Engineer: How does a nanobody grip a patch of greasy side chains, glycines and exposed backbone? The target is an IS110 family transposase from Lentzea sp. BCCO 10_0798, possibly just one domain.

Target: MPDPHPPAHIQVYGGVDTHTDTHHAAALDHLGQILGDAEFPATPDGCAQLLGWLTGFGPVTAVGVEGTGSYGKQLATLLRHNNLTVR

Starting nanobody: DVQLQESGGGLVQAGGSLRLSCAASGSSISDYVVGWWRQAPGKEREFVARITRKGNPALADSVKGRFTISIDSAENTLALQMNRLKPEDTAVYYCFAVRSRQYWGQGTQVTVSS

Computed backbone of the complex, before any changes:
Amino acid sequence: MPDPHPPAHIQVYGGVDTHTDTHHAAALDHLGQILGDAEFPATPDGCAQLLGWLTGFGPVTAVGVEGTGSYGKQLATLLRHNNLTVR
Amino acid sequence: DVQLQESGGGLVQAGGSLRLSCAASGSSISDYVVGWWRQAPGKEREFVARITRKGNPALADSVKGRFTISIDSAENTLALQMNRLKPEDTAVYYCFAVRSRQYWGQGTQVTVSS
């Protein structure tokens, strides 16, 4: 089993606030500083775009997903299928 | 939108050095997190280095101490100085820029012969 955590200094963390129509995402470094933020449609394609965007910053360690929309559950499922820790 | 163009790749003997450059056009490179990923044949893309909008670099352990990432804001370019190259550094190196979307260059081949 490969090490599930990359070295701390390159790790990327995600935070997603889910809404009915959109997901508001932030990418953070290991110190909690914002690397970037973006909005994505709350659709299967939007979730895929969010995942691609987040992993563009570097190796993703964990993603916190907040909110209650049905696409919040779909987003969490997609992230876990791509071996990301979802909180 | 930003357009990215890599240059500086080539063939070099182990122990040698190369300097990759990534020219940005359409936007200021300083508005993005920028960096380098690489992909060797038959392998998944591997993170190499990034530099944040605040100028904070982060480099993968496999290249730390040998590679240096830097930005020239005046020339709107990103650079990767690669020293003490090893055959395992052989890959296509891609420049990237990320803000609300991710942007990628076409890649530049680096081949390190033993």
């Amino acid at each position: 089993m490969p090490d599930p955590h990359p070295p701390a200094h390159i790790q990327v963390y995600g935070g997603v606030d889910t809404h009915t129509d959109t997901h508001h995402a932030a990418a953070l470094d290991h110190l909690g500083q914002i690397l970037g933020d973006a909005e994505f449609p709350a659709t299967p394609d939007g979730c895929a775009q969010l995942l691609g965007w987040l992993t563009g910053f570097g190796p993703v360690t964990a993603v916190g997903v907040e909110g209650t929309g049905s696409y919040g559950k779909q987003l969490a499922t997609l992230l876990r299928h791509n071996n990301l820790t979802v909180r | 939108d930003v357009q990215l163009q890599e240059s500086g790749g080539g063939l070099v003997q182990a122990g040698g050095s190369l300097r990759l450059s990534c020219a940005a056009s359409g936007s200021s490179i300083s508005d993005y997190v920028v960096g380098w990923w690489r992909q060797a044949p038959g392998k998944e893309r591997e993170f190499v280095a990034r530099i944040t909008r605040k100028g904070n670099p982060a480099l993968a352990d496999s290249v730390k101490g040998r590679f240096t990432i830097s930005i020239d804001s005046a020339e709107n370019t990103l650079a990767l100085q690669m020293n003490r190259l090893k055959p395992e550094d052989t890959a296509v190196y891609y420049c990237f820029a990320v803000r609300s979307r991710q942007y990628w260059g076409q890649g530049t081949q680096v081949t390190v012969s033993s």

Analyst: It must fit the nonpolar surface while satisfying the polar groups it buries. All structures and outcomes here are computed, not measured. Numbering is sequential, not an antibody scheme. Edited residues are the binder's; those they touch are the target's.

Engineer: Ala58 grazes His9 and Ile10, Leu59's backbone hydrogen-bonds to His9, and Val98 rests on Trp53 and Phe57. Does Ala58Tyr+Leu59Ala+Val98Leu strengthen binding?

Analyst: No, predicted binding gets far weaker, with no reliable pose. Added bulk at 58 or 98 may crowd the interface.

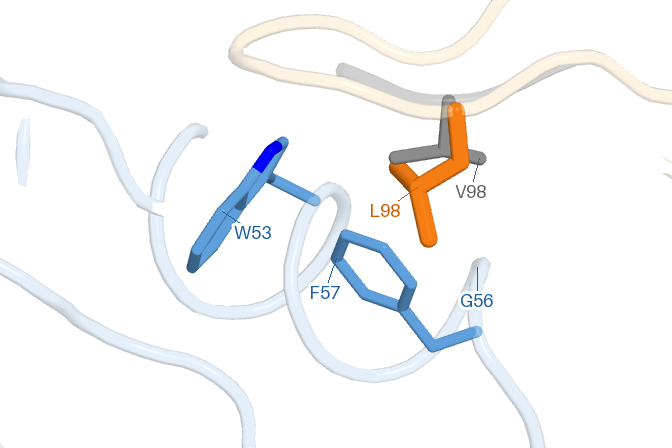
Val98Leu overlaid on the earlier pose near target Trp53 and Phe57, with the old side chain gray, the new orange and the target blue. The close-ups each come from a single predicted structure, whose polar contacts are dashed; the description keeps to bonds found in a majority of the models.

Engineer: Val33 in CDR1 contacts Leu35 and Phe57, Leu59 bonds to His9, and Ser100 skims Asp37, Ala38, Phe40 and Trp53. Is binding preserved, improved or reduced following Val33Leu+Leu59Asn+Ser100Asp?

Analyst: Greatly reduced in the prediction, and placement becomes uncertain. A new carboxylate near target Asp37 is one possible cause.

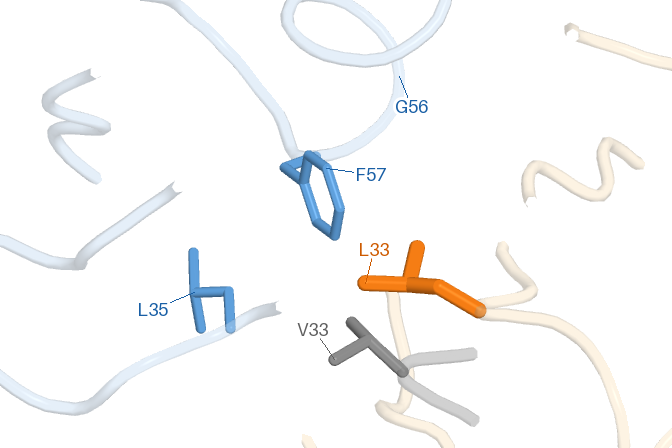
Val33Leu near target Leu35 and Phe57.

Engineer: Arg50 in CDR2 hydrogen-bonds to the Ile10 and Phe57 backbones and lies against Ile10 and Leu35. Phe96 brushes Gly56 and Phe57. Does Arg50Tyr+Phe96Leu weaken or strengthen binding?

Analyst: It sharply weakens modelled binding, leaving no dependable pose. Tyrosine probably cannot reproduce arginine's fan of hydrogen-bond donors.

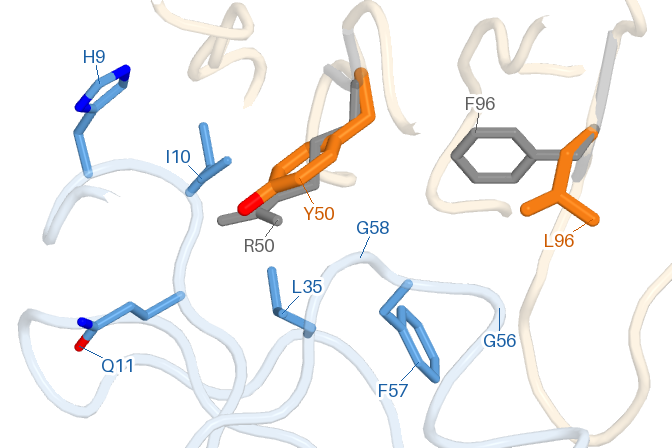
Arg50Tyr+Phe96Leu overlaid on the earlier pose near target Ile10, Leu35 and Phe57.

Engineer: In CDR3, Val98 contacts Trp53 and Phe57, and Arg99's backbone bonds to Trp53. True or false: with Val98Ser+Arg99Ser, the binder no longer binds as well.

Analyst: False; it is predicted to bind better and becomes the current lead. Ser98 still meets Phe57, Ser99 keeps the backbone bond, and binder framework Trp37 gains packing on Gly56. Smaller side chains may let the loop settle against the helix.

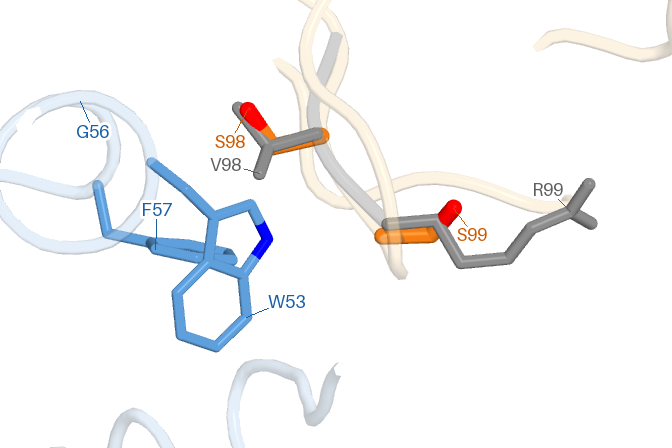
Val98Ser+Arg99Ser near target Trp53, Gly56 and Phe57.

Engineer: Ala58 now nestles against His9 and Ile10, while Ser100 skims Asp37, Ala38 and Trp53. What is the net effect of Ala58Thr+Ser100Phe?

Analyst: A predicted net loss. Neither replacement finds new partners. Binder Asp61 gains a hydrogen bond to His9, but Arg50 loses its packing on Ile10, perhaps displaced by the branched threonine.

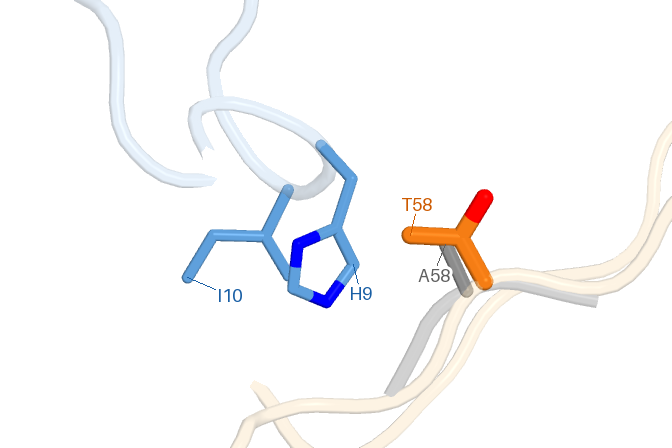
Ala58Thr near target His9 and Ile10.

Engineer: The current lead's Arg50 bonds to the His9, Ile10 and Phe57 backbones, and Leu59 to His9. Does Arg50Thr+Leu59Ser make the binder stick better?

Analyst: No, computed binding is much worse, with no trustworthy pose. Threonine is probably too short to bridge those backbone groups.

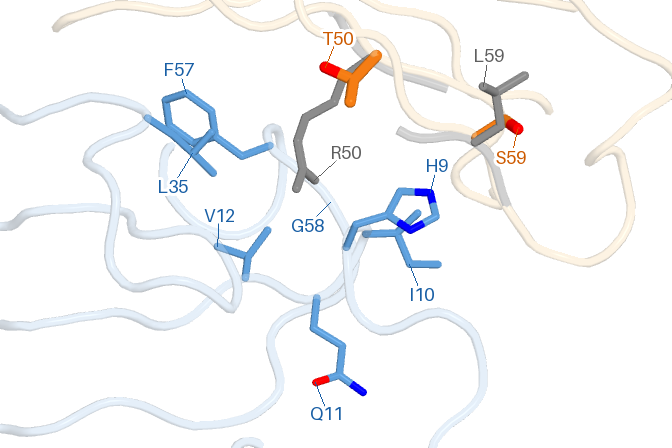
Arg50Thr+Leu59Ser overlaid on the earlier pose near target His9, Ile10 and Phe57.

Engineer: Thr52 grazes Leu35, and Ala58 sits against His9 and Ile10. Does Thr52Leu+Ala58Leu strengthen binding?

Analyst: No, predicted binding falls steeply and no clear pose emerges. Leucine suits greasy neighbours, but may lack room here.

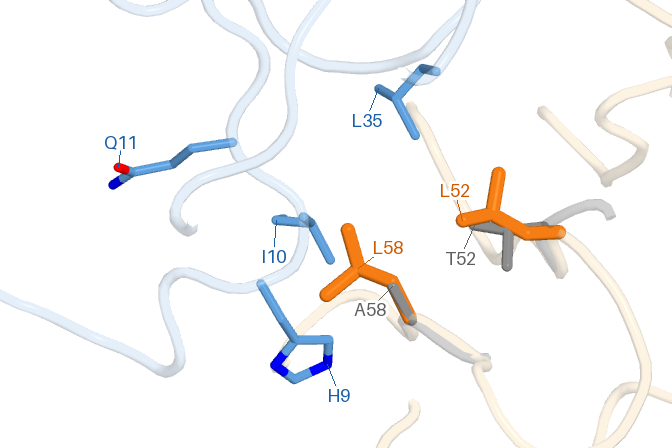
Thr52Leu+Ala58Leu overlaid on the earlier pose near target His9, Ile10 and Leu35.

Engineer: Thr52 grazes Leu35, Lys54 has no steady partner, and Leu59 bonds to His9. Is binding preserved, improved or reduced following Thr52Asp+Lys54Arg+Leu59Pro?

Analyst: Improved in the model, so this becomes the current lead. Arg54 reaches Gln33, and binder Gln102 now rests on Gly56. Yet Pro59 only brushes Ile10, and Asp52 approaches the like-charged Asp29. Proline may stiffen CDR2, but the contacts don't fully explain the gain.

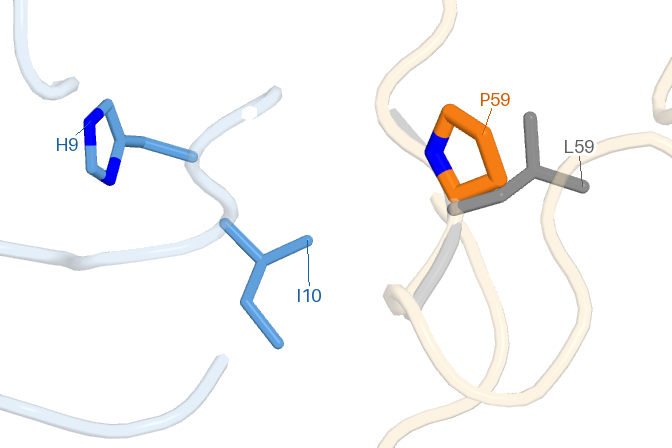
Leu59Pro near target His9 and Ile10.

Engineer: Pro59 brushes Ile10, and Phe96 brushes Gly56 and Phe57. Does Pro59Tyr+Phe96Leu weaken or strengthen binding?

Analyst: It weakens predicted binding. Tyr59 restores the backbone bond to His9 and Leu96 contacts Gly56, but binder Gln102 loses its packing there. Giving up proline's rigidity might outweigh the recovered bond.

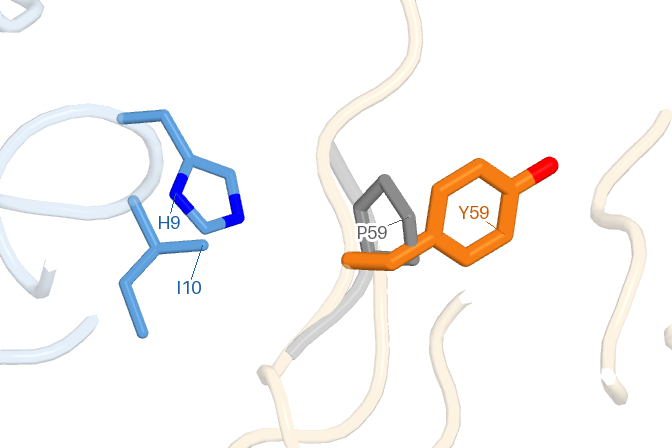
Pro59Tyr near target His9 and Ile10.

Engineer: Arg53 bonds to Leu35's backbone, Phe96 skims Gly56 and Phe57, and Ser99 bonds to Trp53. True or false: with Arg53Tyr+Phe96Tyr+Ser99Thr, the binder no longer matches the current lead.

Analyst: True, it is expected to bind far less well, without a settled pose. A rigid ring at 53 may fit poorly against the target's strand.

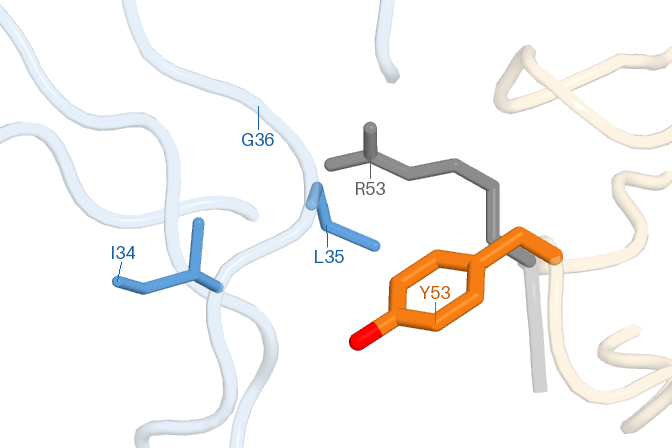
Arg53Tyr overlaid on the earlier pose near target Ile34, Leu35 and Gly36.

Engineer: Phe96 lightly touches Gly56 and Phe57, as Ser100 does Asp37, Ala38 and Trp53. What is the net effect of Phe96Trp+Ser100Asn?

Analyst: A large predicted loss, with uncertain placement. Both side chains grow, so light contact may not mean spare room.

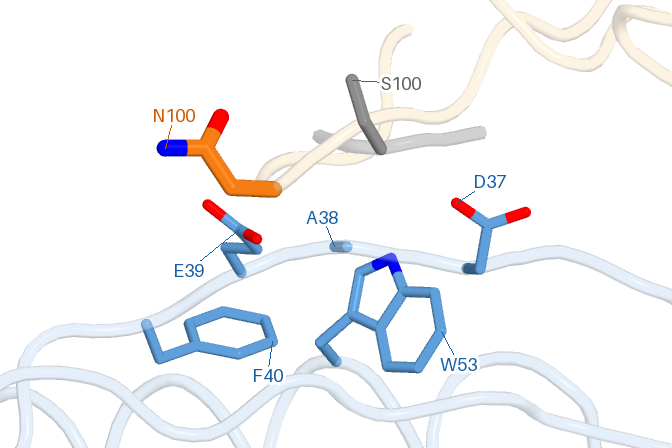
Ser100Asn near target Asp37, Ala38 and Trp53.

Engineer: Arg53 bonds to Leu35's backbone, Arg54 leans on Gln33, and Arg101 grazes Trp53. Does Arg53Lys+Arg54Asn+Arg101Lys make the binder stick better?

Analyst: No, modelled binding stays roughly where it was, and the current lead stands. The replacements only skim their partners, while binder Arg50 regains a bond to His9's backbone. The edited arginines seem individually dispensable, unless that bond compensates.

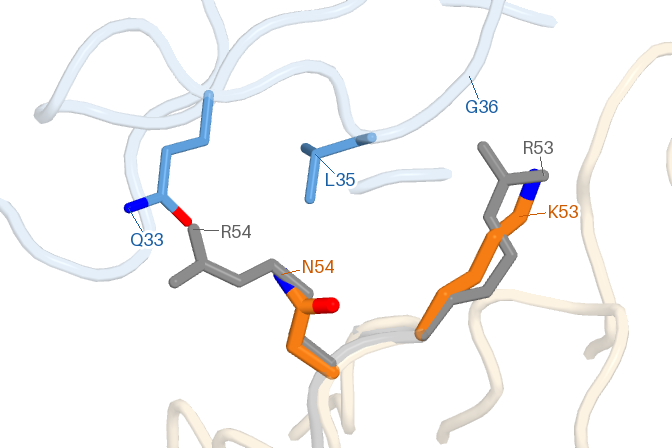
Arg53Lys+Arg54Asn near target Gln33 and Leu35.

Engineer: Arg53 bonds to Leu35, Ser98 meets Phe57, and Arg101 grazes Trp53. Does Arg53Trp+Ser98Val+Arg101Gln strengthen binding?

Analyst: No, predicted binding is far weaker and the pose unresolved. Since lysine is tolerated at 53, tryptophan's bulk is a likelier problem than the lost bond. Restoring Val98 may also cost something.

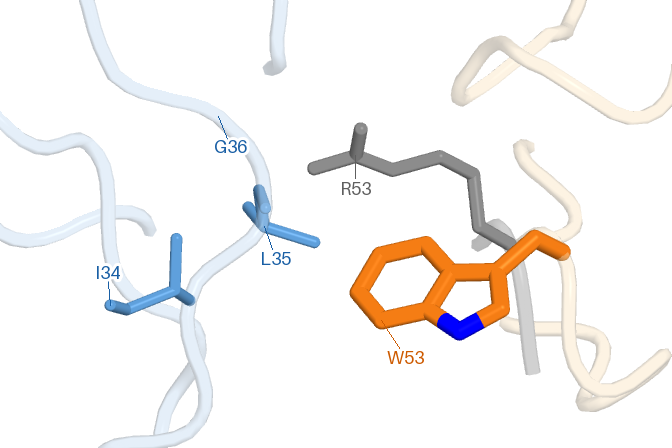
Arg53Trp overlaid on the earlier pose near target Ile34, Leu35 and Gly36.

Engineer: Val33 contacts Leu35 and Phe57, Arg54 leans on Gln33, and Ala58 grazes His9 and Ile10. Is binding preserved, improved or reduced following Val33Ile+Arg54Val+Ala58Thr?

Analyst: Heavily reduced in the prediction, with no credible pose. Even one extra carbon at 33 may overfill its niche, though Thr58 also appears in an earlier loss.

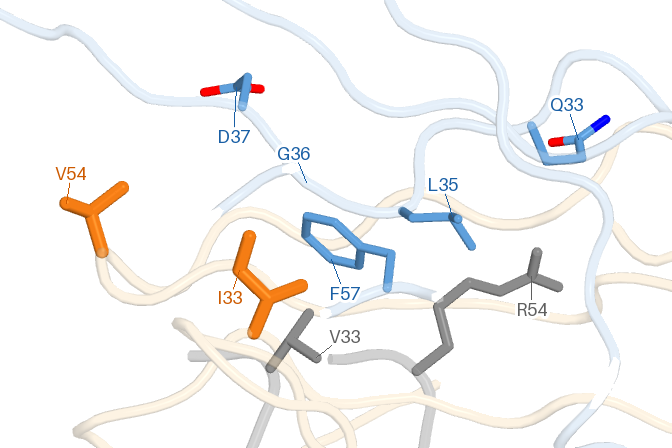
Val33Ile+Arg54Val near target Gln33, Leu35 and Phe57.

Engineer: Val34 has no steady target contact, while Gln102 bonds to Trp53's backbone and rests on Gly56. Does Val34Ala+Gln102Pro weaken or strengthen binding?

Analyst: It strengthens predicted binding and becomes the current lead. Pro102 trades the hydrogen bond for packing against Trp53. Binder Phe96 settles onto Gly56 and Phe57, and Arg50 bonds to His9's backbone. Proline may brace CDR3; Ala34 still makes no steady contact, but could help indirectly.

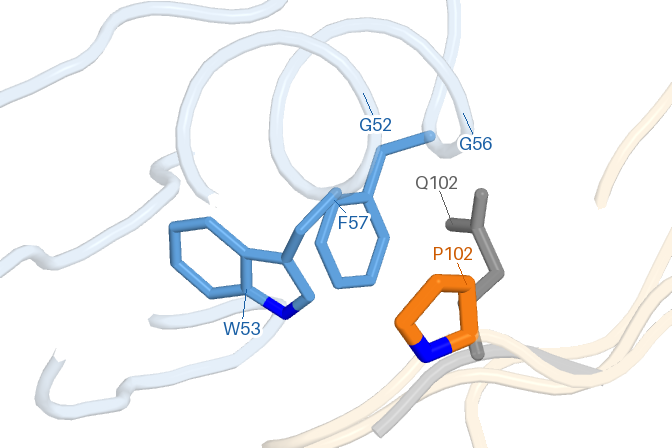
Gln102Pro near target Trp53, Gly56 and Phe57.

Engineer: Arg50 bridges His9, Ile10 and Phe57, Phe96 covers Gly56 and Phe57, and Pro102 meets Trp53. True or false: with Arg50Tyr+Phe96Asp+Pro102Leu, the binder no longer binds as well.

Analyst: True, computed binding drops drastically and the pose is indeterminate. Losing arginine's donors while putting charge against a nonpolar patch is probably costly.

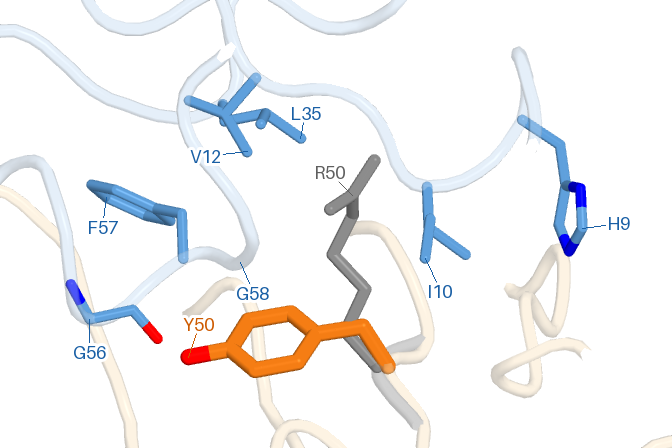
Arg50Tyr overlaid on the earlier pose near target His9, Ile10 and Phe57.

Engineer: Val33 contacts Leu35 and Phe57, Phe96 covers Gly56 and Phe57, and Ser100 now rests on Ala38. What is the net effect of Val33Ile+Phe96Leu+Ser100Asn?

Analyst: A large predicted loss, with no firm pose. Leu96 allows a pose in an earlier variant, so growth at 33 or 100 seems more suspect.

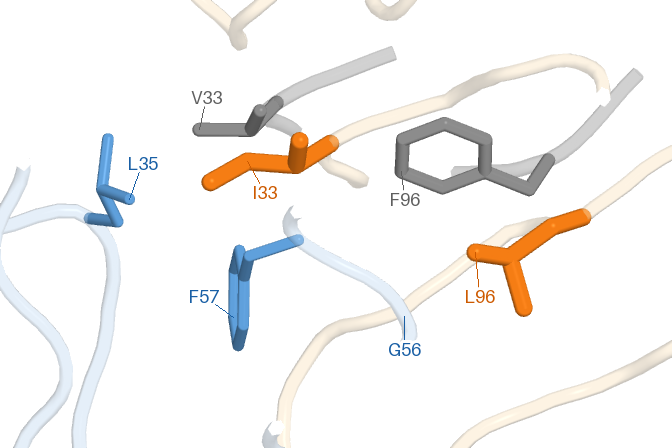
Val33Ile+Phe96Leu near target Leu35, Gly56 and Phe57.

Engineer: Arg53 bonds to Leu35, Ser98 meets Phe57, and Ser99 bonds to Trp53. Does Arg53Tyr+Ser98Phe+Ser99Arg make the binder stick better?

Analyst: No, expected binding is much worse and placement doubtful. This combines a ring at 53 with renewed CDR3 bulk, and either could obstruct the fit.

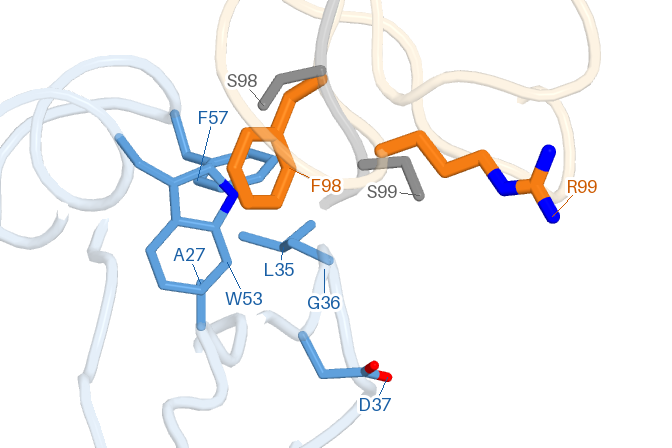
Ser98Phe+Ser99Arg overlaid on the earlier pose near target Leu35, Trp53 and Phe57.

Engineer: Val33 contacts Leu35 and Phe57, Ser99 bonds to Trp53, and Ser100 rests on Ala38. Does Val33Leu+Ser99Leu+Ser100Trp strengthen binding?

Analyst: No, predicted binding is far weaker, with no convincing pose. Each edit adds volume where the surfaces probably already meet.

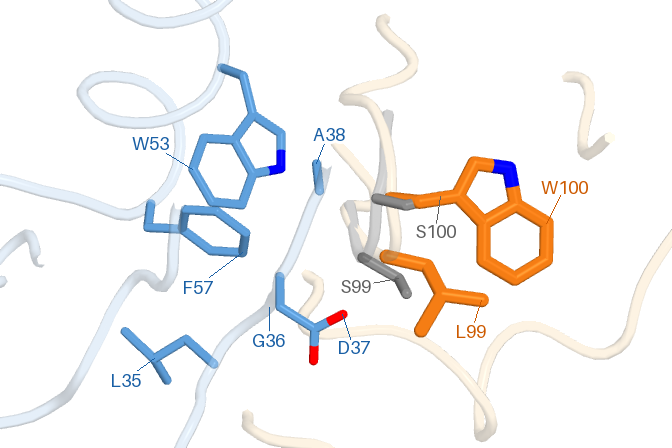
Ser99Leu+Ser100Trp overlaid on the earlier pose near target Asp37, Ala38 and Trp53.

Engineer: Which design is best overall?

Analyst: The one carrying Val34Ala+Thr52Asp+Lys54Arg+Leu59Pro+Val98Ser+Arg99Ser+Gln102Pro. It is predicted to bind far better than the start, with a confidently modelled interface.

Final nanobody: DVQLQESGGGLVQAGGSLRLSCAASGSSISDYVAGWWRQAPGKEREFVARIDRRGNPAPADSVKGRFTISIDSAENTLALQMNRLKPEDTAVYYCFASSSRPYWGQGTQVTVSS

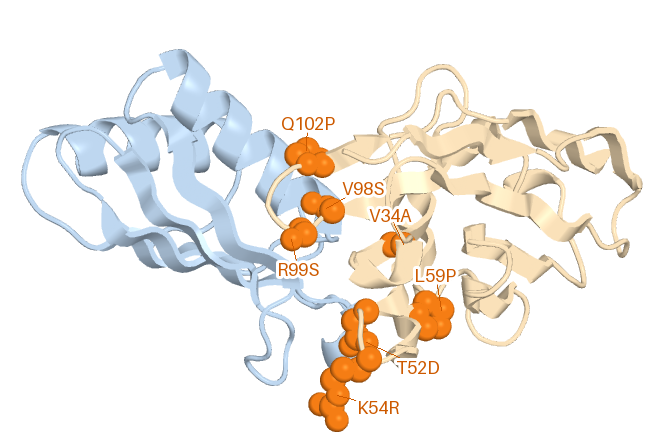
The final complex, with the target pale blue, the binder pale orange and changed side chains as orange spheres.

Engineer: So what does this target want from a binder?

Analyst: The predictions favor a close fit around target Ile10, Leu35, Trp53 and Phe57, with hydrogen bonds to exposed backbone. Binder Arg50 supplies the long, donor-rich bridge, and compact Val33 and aromatic Phe96 cover Phe57. The framework, never varied, contributes too: Trp37 meets target Gly56 and Gly58, Phe47 covers Ile10 and Pro59, and Arg45 bonds to Thr55.

On the binder, they favor small Ala58, serines at 98 through 100, flexible arginine or lysine at 53, and prolines at 59 and 102, with Pro59's backbone bonding to target His9 in the final model. Asp52 sits near a like charge and may be merely tolerated.

They disfavor replacing Arg50, rings at 53, and enlarging 33, 58 or the serine stretch. Because edits always come in groups, these preferences remain inferences.